Student: A proline sits in a loop at the binding site of this target, a DUF5611 domain-containing protein. What suits the surface around it?

The target sequence is: MWDLMQEYDIRRGHHKNIEGDRLPELVREIFGKVNQMDDGFLETSFGALDMLRIKPQDKKVILVDTKMNPGVDEATAGDTIRKYNEFLQRATGFSAKERSKRIQKKAKEGAQ

The starting minibinder, 77 residues long, is: NEEDESPDEKEARKLFREMVKVLEKKGVKIKRDKNGALIFEKELDALIAFGLLKLIQQGDYDFEAYYDKLKKKFEKQ

Predicted complex (target, then binder):
């Protein structure tokens, strides 16, 4: 199965959104459950996310790995993507559009 | 929130429908179970759909342009 690890930038000054117990509590609040794994990642599942793994890398970046299940209905896909975007906006301080621009910029710089 | 359909939820559902339309246009055979969940006959097609969902997640929605790239990528596996 194909897995992708994504690095998401944290807006300057927003690392406090995820300090200490705030990140596990945010994950639990949005996705309904959370497990702390031995490798330092938080792990959950919800809707079309068979697996969502999350770890702060430093004050500037959060690591996210996902396994998406395309075999869902439209309502489940929509709700899953909405909650995923809500989580990342609250954790990083960047909107989905801002995150997309930053990812694409890094991909161009890294690929060239 | 769940009491209203949020703009983000409306957009995600629209994009999911557009993804399905592109897959069907490309000849991917998709069935639906009684709840409307997608069922793919071929593992390659499910992998391509997985890749397109990751594009929605990343805010990139040009499904036709990416279908051929993803198919080529996953055929190497």
């Amino acid at each position: 199965m194909w897995d992708l690890m994504q690095e998401y930038d944290i807006r300057r000054g927003h690392h406090k959104n995820i300090e200490g117990d705030r990140l596990p509590e945010l994950v639990r609040e949005i996705f309904g459950k959370v497990n702390q794994m031995d490798d330092g990642f938080l792990e959950t599942s919800f809707g079309a996310l068979d697996m969502l793994r999350i770890k702060p890398q430093d004050k500037k970046v959060i690591l996210v790995d996902t396994k998406m299940n395309p075999g869902v209905d439209e309502a489940t896909a929509g709700d899953t993507i909405r909650k995923y975007n809500e989580f990342l906006q609250r954790a990083t301080g960047f909107s989905a559009k801002e995150r997309s621009k930053r990812i694409q910029k890094k991909a161009k710089e890294g690929a060239q | 929130n769940e009491e209203d359909e949020s703009p983000d939820e409306k957009e995600a559902r629209k994009l999911f429908r557009e993804m399905v339309k592109v897959l069907e246009k490309k000849g991917v055979k998709i069935k639906r179970d009684k709840n409307g969940a997608l069922i793919f006959e071929k593992e390659l097609d499910a992998l391509i759909a997985f890749g397109l969902l990751k594009l929605i997640q990343q805010g990139d929605y040009d499904f036709e342009a990416y279908y051929d790239k993803l198919k080529k990528k996953f055929e190497k596996q």

Tutor: That is target Pro70, between a strand carrying Met68 and a helix carrying Glu74, Ile81 and Arg82. All structures and binding outcomes here are computed predictions, not laboratory measurements. Each trial mutates the reference, meaning the best binder so far.

Student: Does Leu38→Pro with Gly51→Leu make a better or a worse binder?

Tutor: A worse one, by prediction. Leu38, in the binder's second strand, grazes target Pro70, Gly71 and Val72, while Gly51, in its second helix, grazes target Trp2. The variant cannot be placed reliably, so its contacts are unknown. Proline may disturb the strand, but either mutation could be responsible.

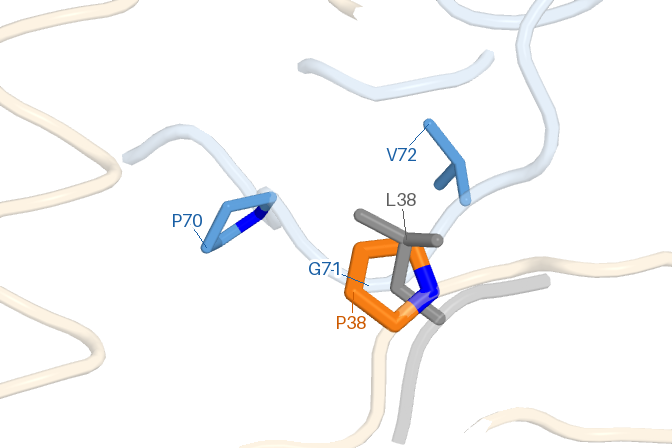
Binder Leu38→Pro, with the old side chain gray, the new one orange, and target Pro70, Gly71 and Val72 blue. Dashes in these pictures mark polar contacts in a single prediction; only those that persist from model to model count as bonds in the text.

Student: How does Glu9→Asp fare against the reference?

Tutor: It is predicted to fare worse. Glu9, in the binder's first helix, forms a salt bridge with target Arg82 while lying near the target's negative Asp79. Aspartate keeps the charge on a shorter side chain, which may position it less favorably between them, though no dependable complex emerges to confirm that.

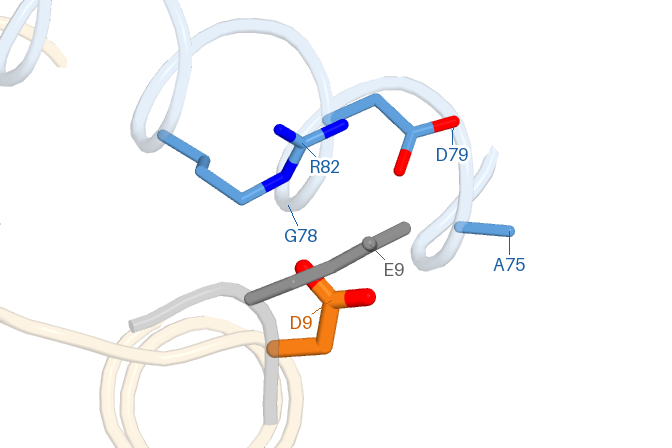
Binder Glu9→Asp with target Asp79 and Arg82.

Student: Good or bad for binding: Gly36→Ile?

Tutor: Bad, the prediction says. Gly36, in the binder's second strand, brushes target Val72 and Asp73. The variant's placement is uncertain. A branched side chain might crowd that loop, or resist a backbone shape that glycine adopts easily.

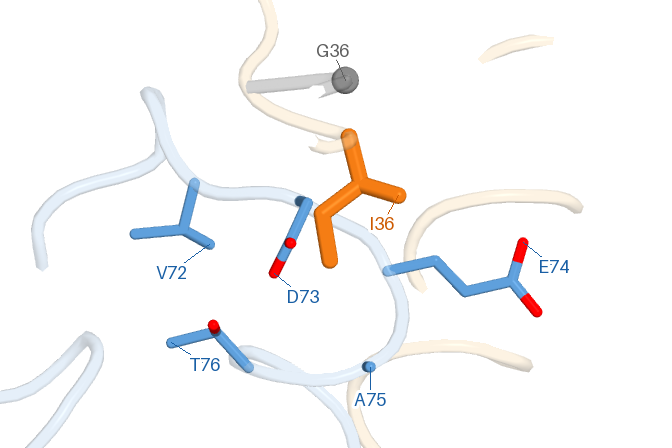
Binder Gly36→Ile, overlaid on the reference's placement, with target Val72, Asp73 and Glu74.

Student: Does Arg13→Asn make the association less stable?

Tutor: Yes, it is modelled as less stable. Arg13, in the binder's first helix, lies against target Glu74 and forms a salt bridge with it. Short, neutral asparagine probably cannot replace those contacts, although its own remain unresolved.

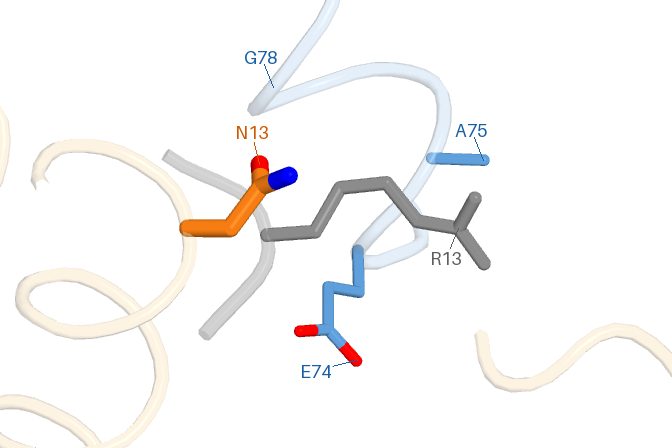
Binder Arg13→Asn with target Glu74, Ala75 and Gly78.

Student: I'm deciding whether to order Gly51→Trp. Does it bind better or worse?

Tutor: Neither; predicted binding is about the same, and the reference stays. Where glycine only skims target Trp2, tryptophan rests on target Met1 and Leu4. Meanwhile binder Gln58 loses its hydrogen bond to target Gln6, so the gain and loss may cancel.

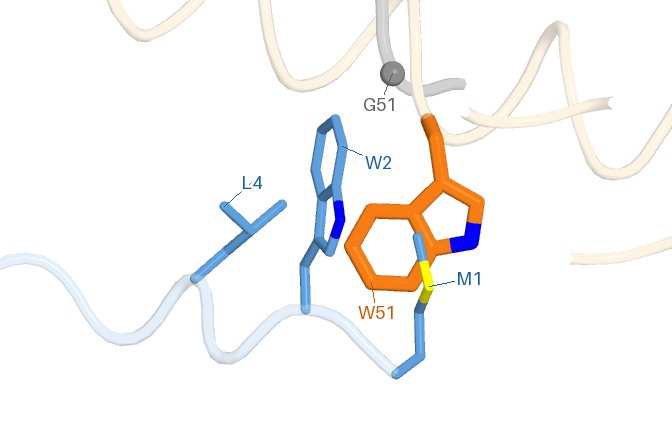
Binder Gly51→Trp with target Met1, Trp2 and Leu4.

Student: Does Arg17→Lys give a better or a worse binder?

Tutor: A worse binder, as computed. Binder Arg17, a helical turn beyond Arg13, also pairs with target Glu74. Lysine keeps the positive charge, yet gives no trustworthy arrangement on the target. Arginine's reach and broad hydrogen-bonding tip may therefore matter.

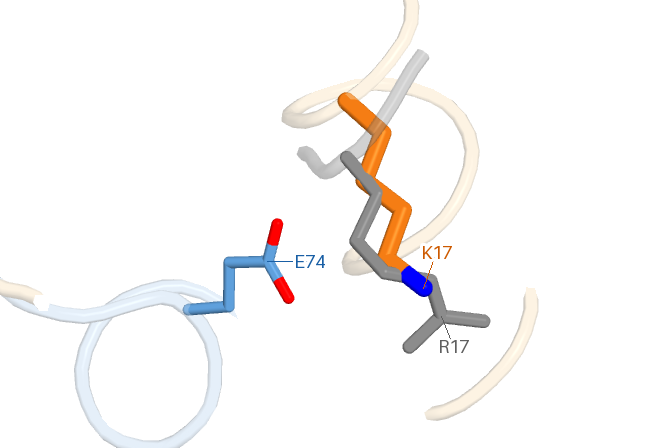
Binder Arg17→Lys with target Glu74.

Student: How does Ala12→Met with Phe74→Ile fare?

Tutor: It fares worse in the prediction. Binder Ala12 fits against Gly78 and Ile81 on the target helix, and Phe74, in the binder's third helix, leans on target Trp2. The new contacts cannot be established. Methionine might crowd the helices, or isoleucine might miss Trp2; this trial cannot separate the two.

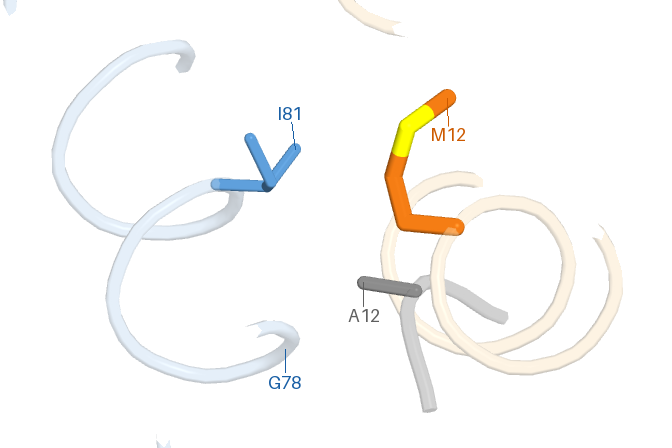
Binder Ala12→Met with target Gly78 and Ile81.

Student: Is Glu9→Tyr with Arg17→Asn good or bad for binding?

Tutor: It is expected to be bad. The binder gives up the charges behind two salt bridges, from Glu9 to target Arg82 and from Arg17 to target Glu74. That is a plausible cause, but the variant's position is too uncertain to show what replaces them.

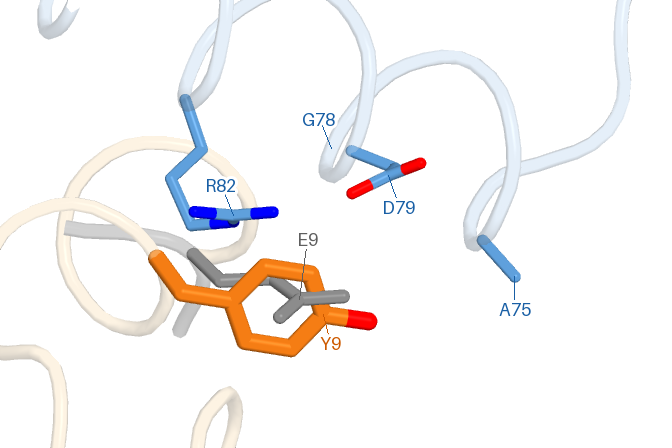
Binder Glu9→Tyr with target Gly78, Asp79 and Arg82.

Student: Does Phe50→Glu make the association less stable?

Tutor: No, it is predicted to be far more stable, and this variant becomes the reference. Phe50, in the binder's second helix, sits against target Trp2, Lys67 and Met68. Glutamate touches target Lys67, Met68 and Pro70, forming a salt bridge with Lys67 and a hydrogen bond to the Met68 backbone. Binder Lys73 also gains a salt bridge with target Asp3. The polar contacts may help, and so may removing a bulky ring.

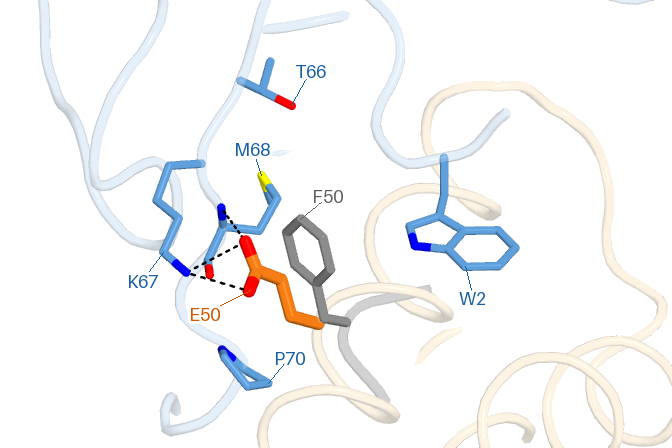
Binder Phe50→Glu with target Trp2, Lys67, Met68 and Pro70.

Student: If I order Leu47→Lys with Glu50→Ile, should I expect better or worse binding?

Tutor: Better; predicted binding improves, and both mutations carry forward. Position 47, in the binder's second helix, has no lasting target contact before or after. Ile50 keeps only the contact with target Pro70, so glutamate's salt bridge appears dispensable. Perhaps both residues simply fit better than phenylalanine.

Elsewhere, binder Gln57 gains hydrogen bonds to target Tyr8 and Thr66, and binder Asp8 meets target Arg82, while losses include the salt bridge from binder Glu9. Neither mutation can be credited alone.

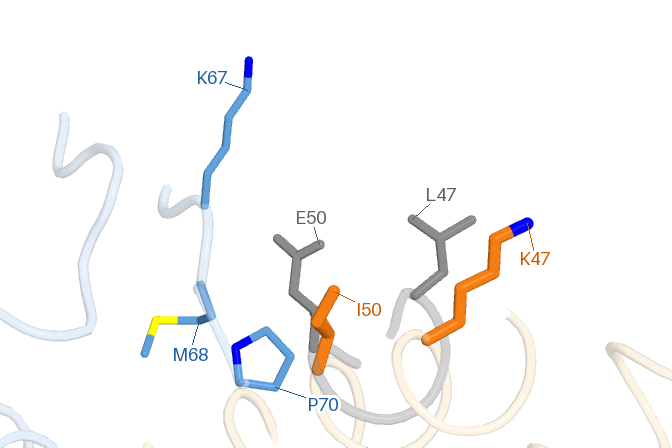
Binder Glu50→Ile and Leu47→Lys with target Lys67, Met68 and Pro70.

Student: Does Phe16→Tyr with Leu70→Pro make the binder better or worse?

Tutor: Far worse, by prediction. In the binder's first helix, Tyr16 keeps phenylalanine's contacts with target Glu74 and Ala77, adding target Asp73 and a hydrogen bond to the Val72 backbone. In the third helix, binder Leu70 covers target Met1 and Trp2, and proline loses both. Proline could also distort that helix, although a cost from tyrosine cannot be excluded.

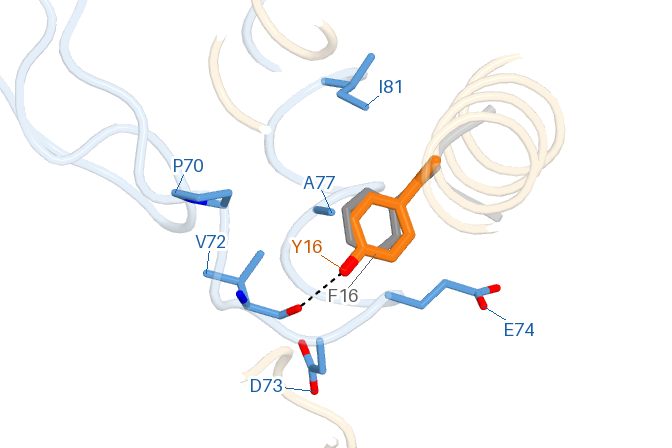
Binder Phe16→Tyr with target Val72, Asp73, Glu74 and Ala77.

Student: How does Ala37→Asn with Leu38→Pro compare with the reference?

Tutor: It is modelled to fare far worse. Binder Asn37 retains alanine's contact with target Val72 and adds a hydrogen bond to the target's Asp73 backbone. But binder Leu38 in this reference makes a backbone-to-backbone hydrogen bond with Val72, whereas proline merely rests on target Gly71 and Val72. Proline lacks an amide hydrogen and suits strands poorly. It appears in both losing variants at this position, which makes it a suspect, though neither tests it alone.

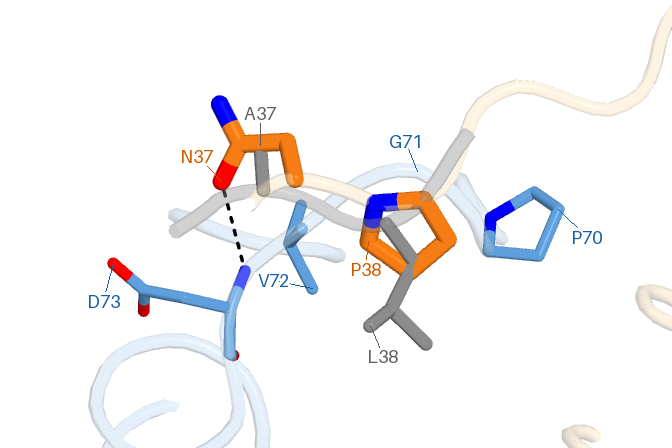
Binder Leu38→Pro and Ala37→Asn with target Gly71, Val72 and Asp73.

Student: Good or bad for binding: Arg13→Ala?

Tutor: Bad, as computed. Binder Arg13 spans target Glu74 and Ala75 and makes a salt bridge to Glu74. Alanine still touches Glu74 but loses the rest. Together with the asparagine result, this suggests that length, positive charge or both are useful here.

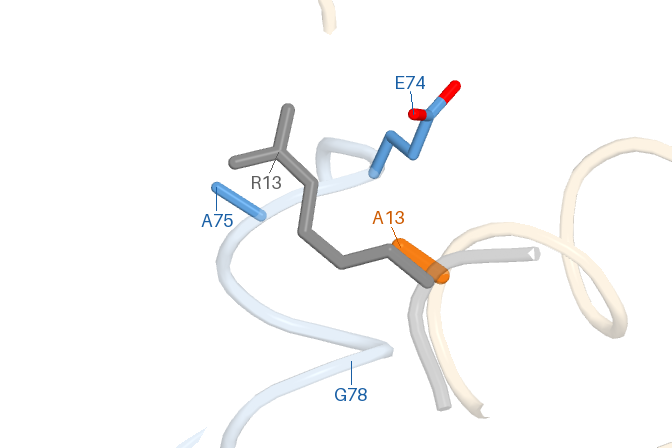
Binder Arg13→Ala with target Glu74, Ala75 and Gly78.

Student: Does Ala12→Met with Phe40→Leu make the association less stable?

Tutor: Yes, far less stable in the prediction. Binder Met12 still meets target Gly78 and Ile81 but loses alanine's contact with target Arg82. In a binder loop, Leu40 touches target Pro70 as phenylalanine does. Binder Glu9 even regains its salt bridge, so the contacts do not explain so large a drop. Crowding at position 12 and losing the ring at 40 are both possibilities.

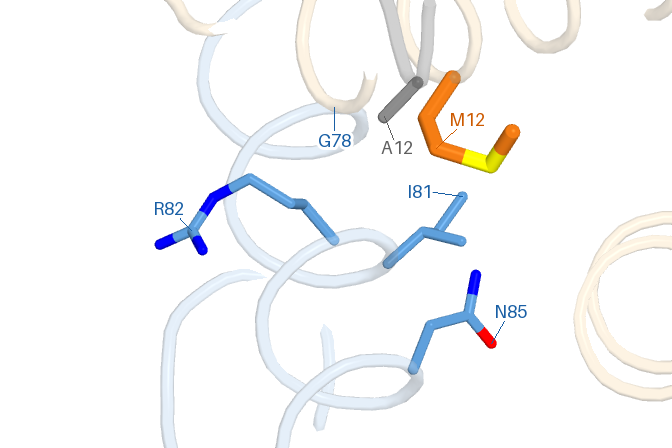
Binder Ala12→Met with target Gly78, Ile81 and Arg82.

Student: I'm considering ordering Ser6→Thr, Glu9→Tyr and Gly51→Pro together. Does that variant bind better or worse?

Tutor: Far worse; predicted binding drops sharply. Position 6, in a binder loop, only brushes target Arg82 either way. Binder Tyr9 removes the like-charge pairing with target Asp79 and lies against target Gly78 and Asp79. Neither glycine nor proline at binder position 51 holds a target contact, but proline may bend the second helix. That would fit binder Gln57 losing its hydrogen bonds to target Tyr8 and Thr66, though the cause is not isolated.

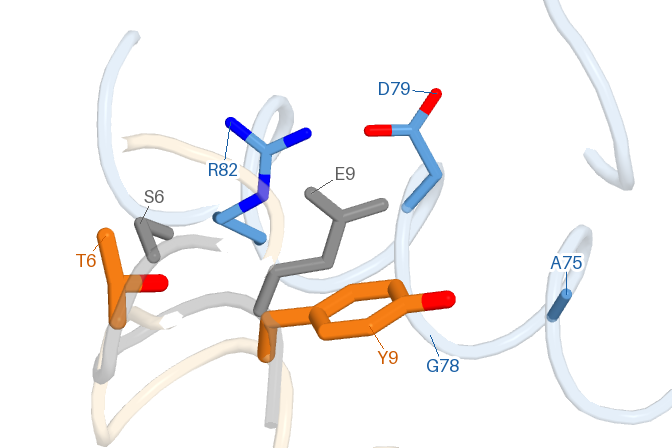
Binder Glu9→Tyr and Ser6→Thr with target Gly78, Asp79 and Arg82.

Student: Do Glu5→Leu, Phe40→Trp and Gln57→Leu make a better or a worse binder?

Tutor: A better one is predicted, and all three are kept. Binder loop position 5 has no consistent target contact either way. Binder Trp40 stays on target Pro70 and adds a hydrogen bond to its backbone, which phenylalanine's ring cannot donate. Binder Leu57 gives up glutamine's hydrogen bonds, keeps target Met68 and Tyr84, and adds target Ile81, a nonpolar patch that should suit leucine. Binder Glu9 recovers its salt bridge, while Arg13 loses its own. Positions 40 and 57 are plausible contributors, but their shares are unknown.

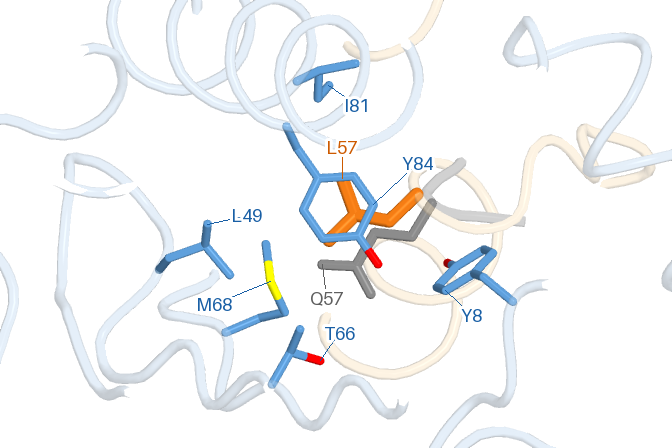
Binder Gln57→Leu with target Met68, Ile81 and Tyr84.

Student: Which design ranks best overall?

Tutor: That last variant, with a confidently modelled interface and predicted binding far better than the start's. It carries Glu5→Leu, Phe40→Trp, Leu47→Lys, Phe50→Ile and Gln57→Leu.

Its sequence is: NEEDLSPDEKEARKLFREMVKVLEKKGVKIKRDKNGALIWEKELDAKIAIGLLKLILQGDYDFEAYYDKLKKKFEKQ

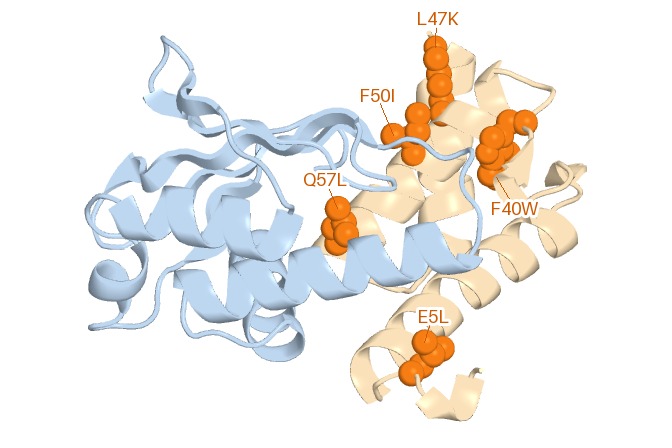
The whole final complex, with the target pale blue, the binder pale orange, and side chains that differ from the start as orange spheres.

Student: So what does this target want from a binder?

Tutor: The predictions favor a nonpolar center: binder Trp40, Ile50 and Leu53 around target Pro70, binder Ile56 on target Ile81, and binder Leu57 among target Met68, Ile81 and Tyr84. Along the target helix they favor binder Glu9 facing Arg82, arginines at 13 and 17 facing Glu74, and probably a small Ala12 and an aromatic Phe16. At the edges, binder Leu38 bonds to the target's Val72 backbone, binder Gln58 bonds to target Gln6, and binder Lys54, Leu70 and Lys73 surround target Trp2.

On the binder, they disfavor phenylalanine at 50, isoleucine in place of Gly36, and shorter residues at 9, 13 or 17, even the charge-preserving Asp9 and Lys17. Methionine at 12 and prolines in the second strand or the helices also look worth avoiding, though that evidence comes only from combined mutations.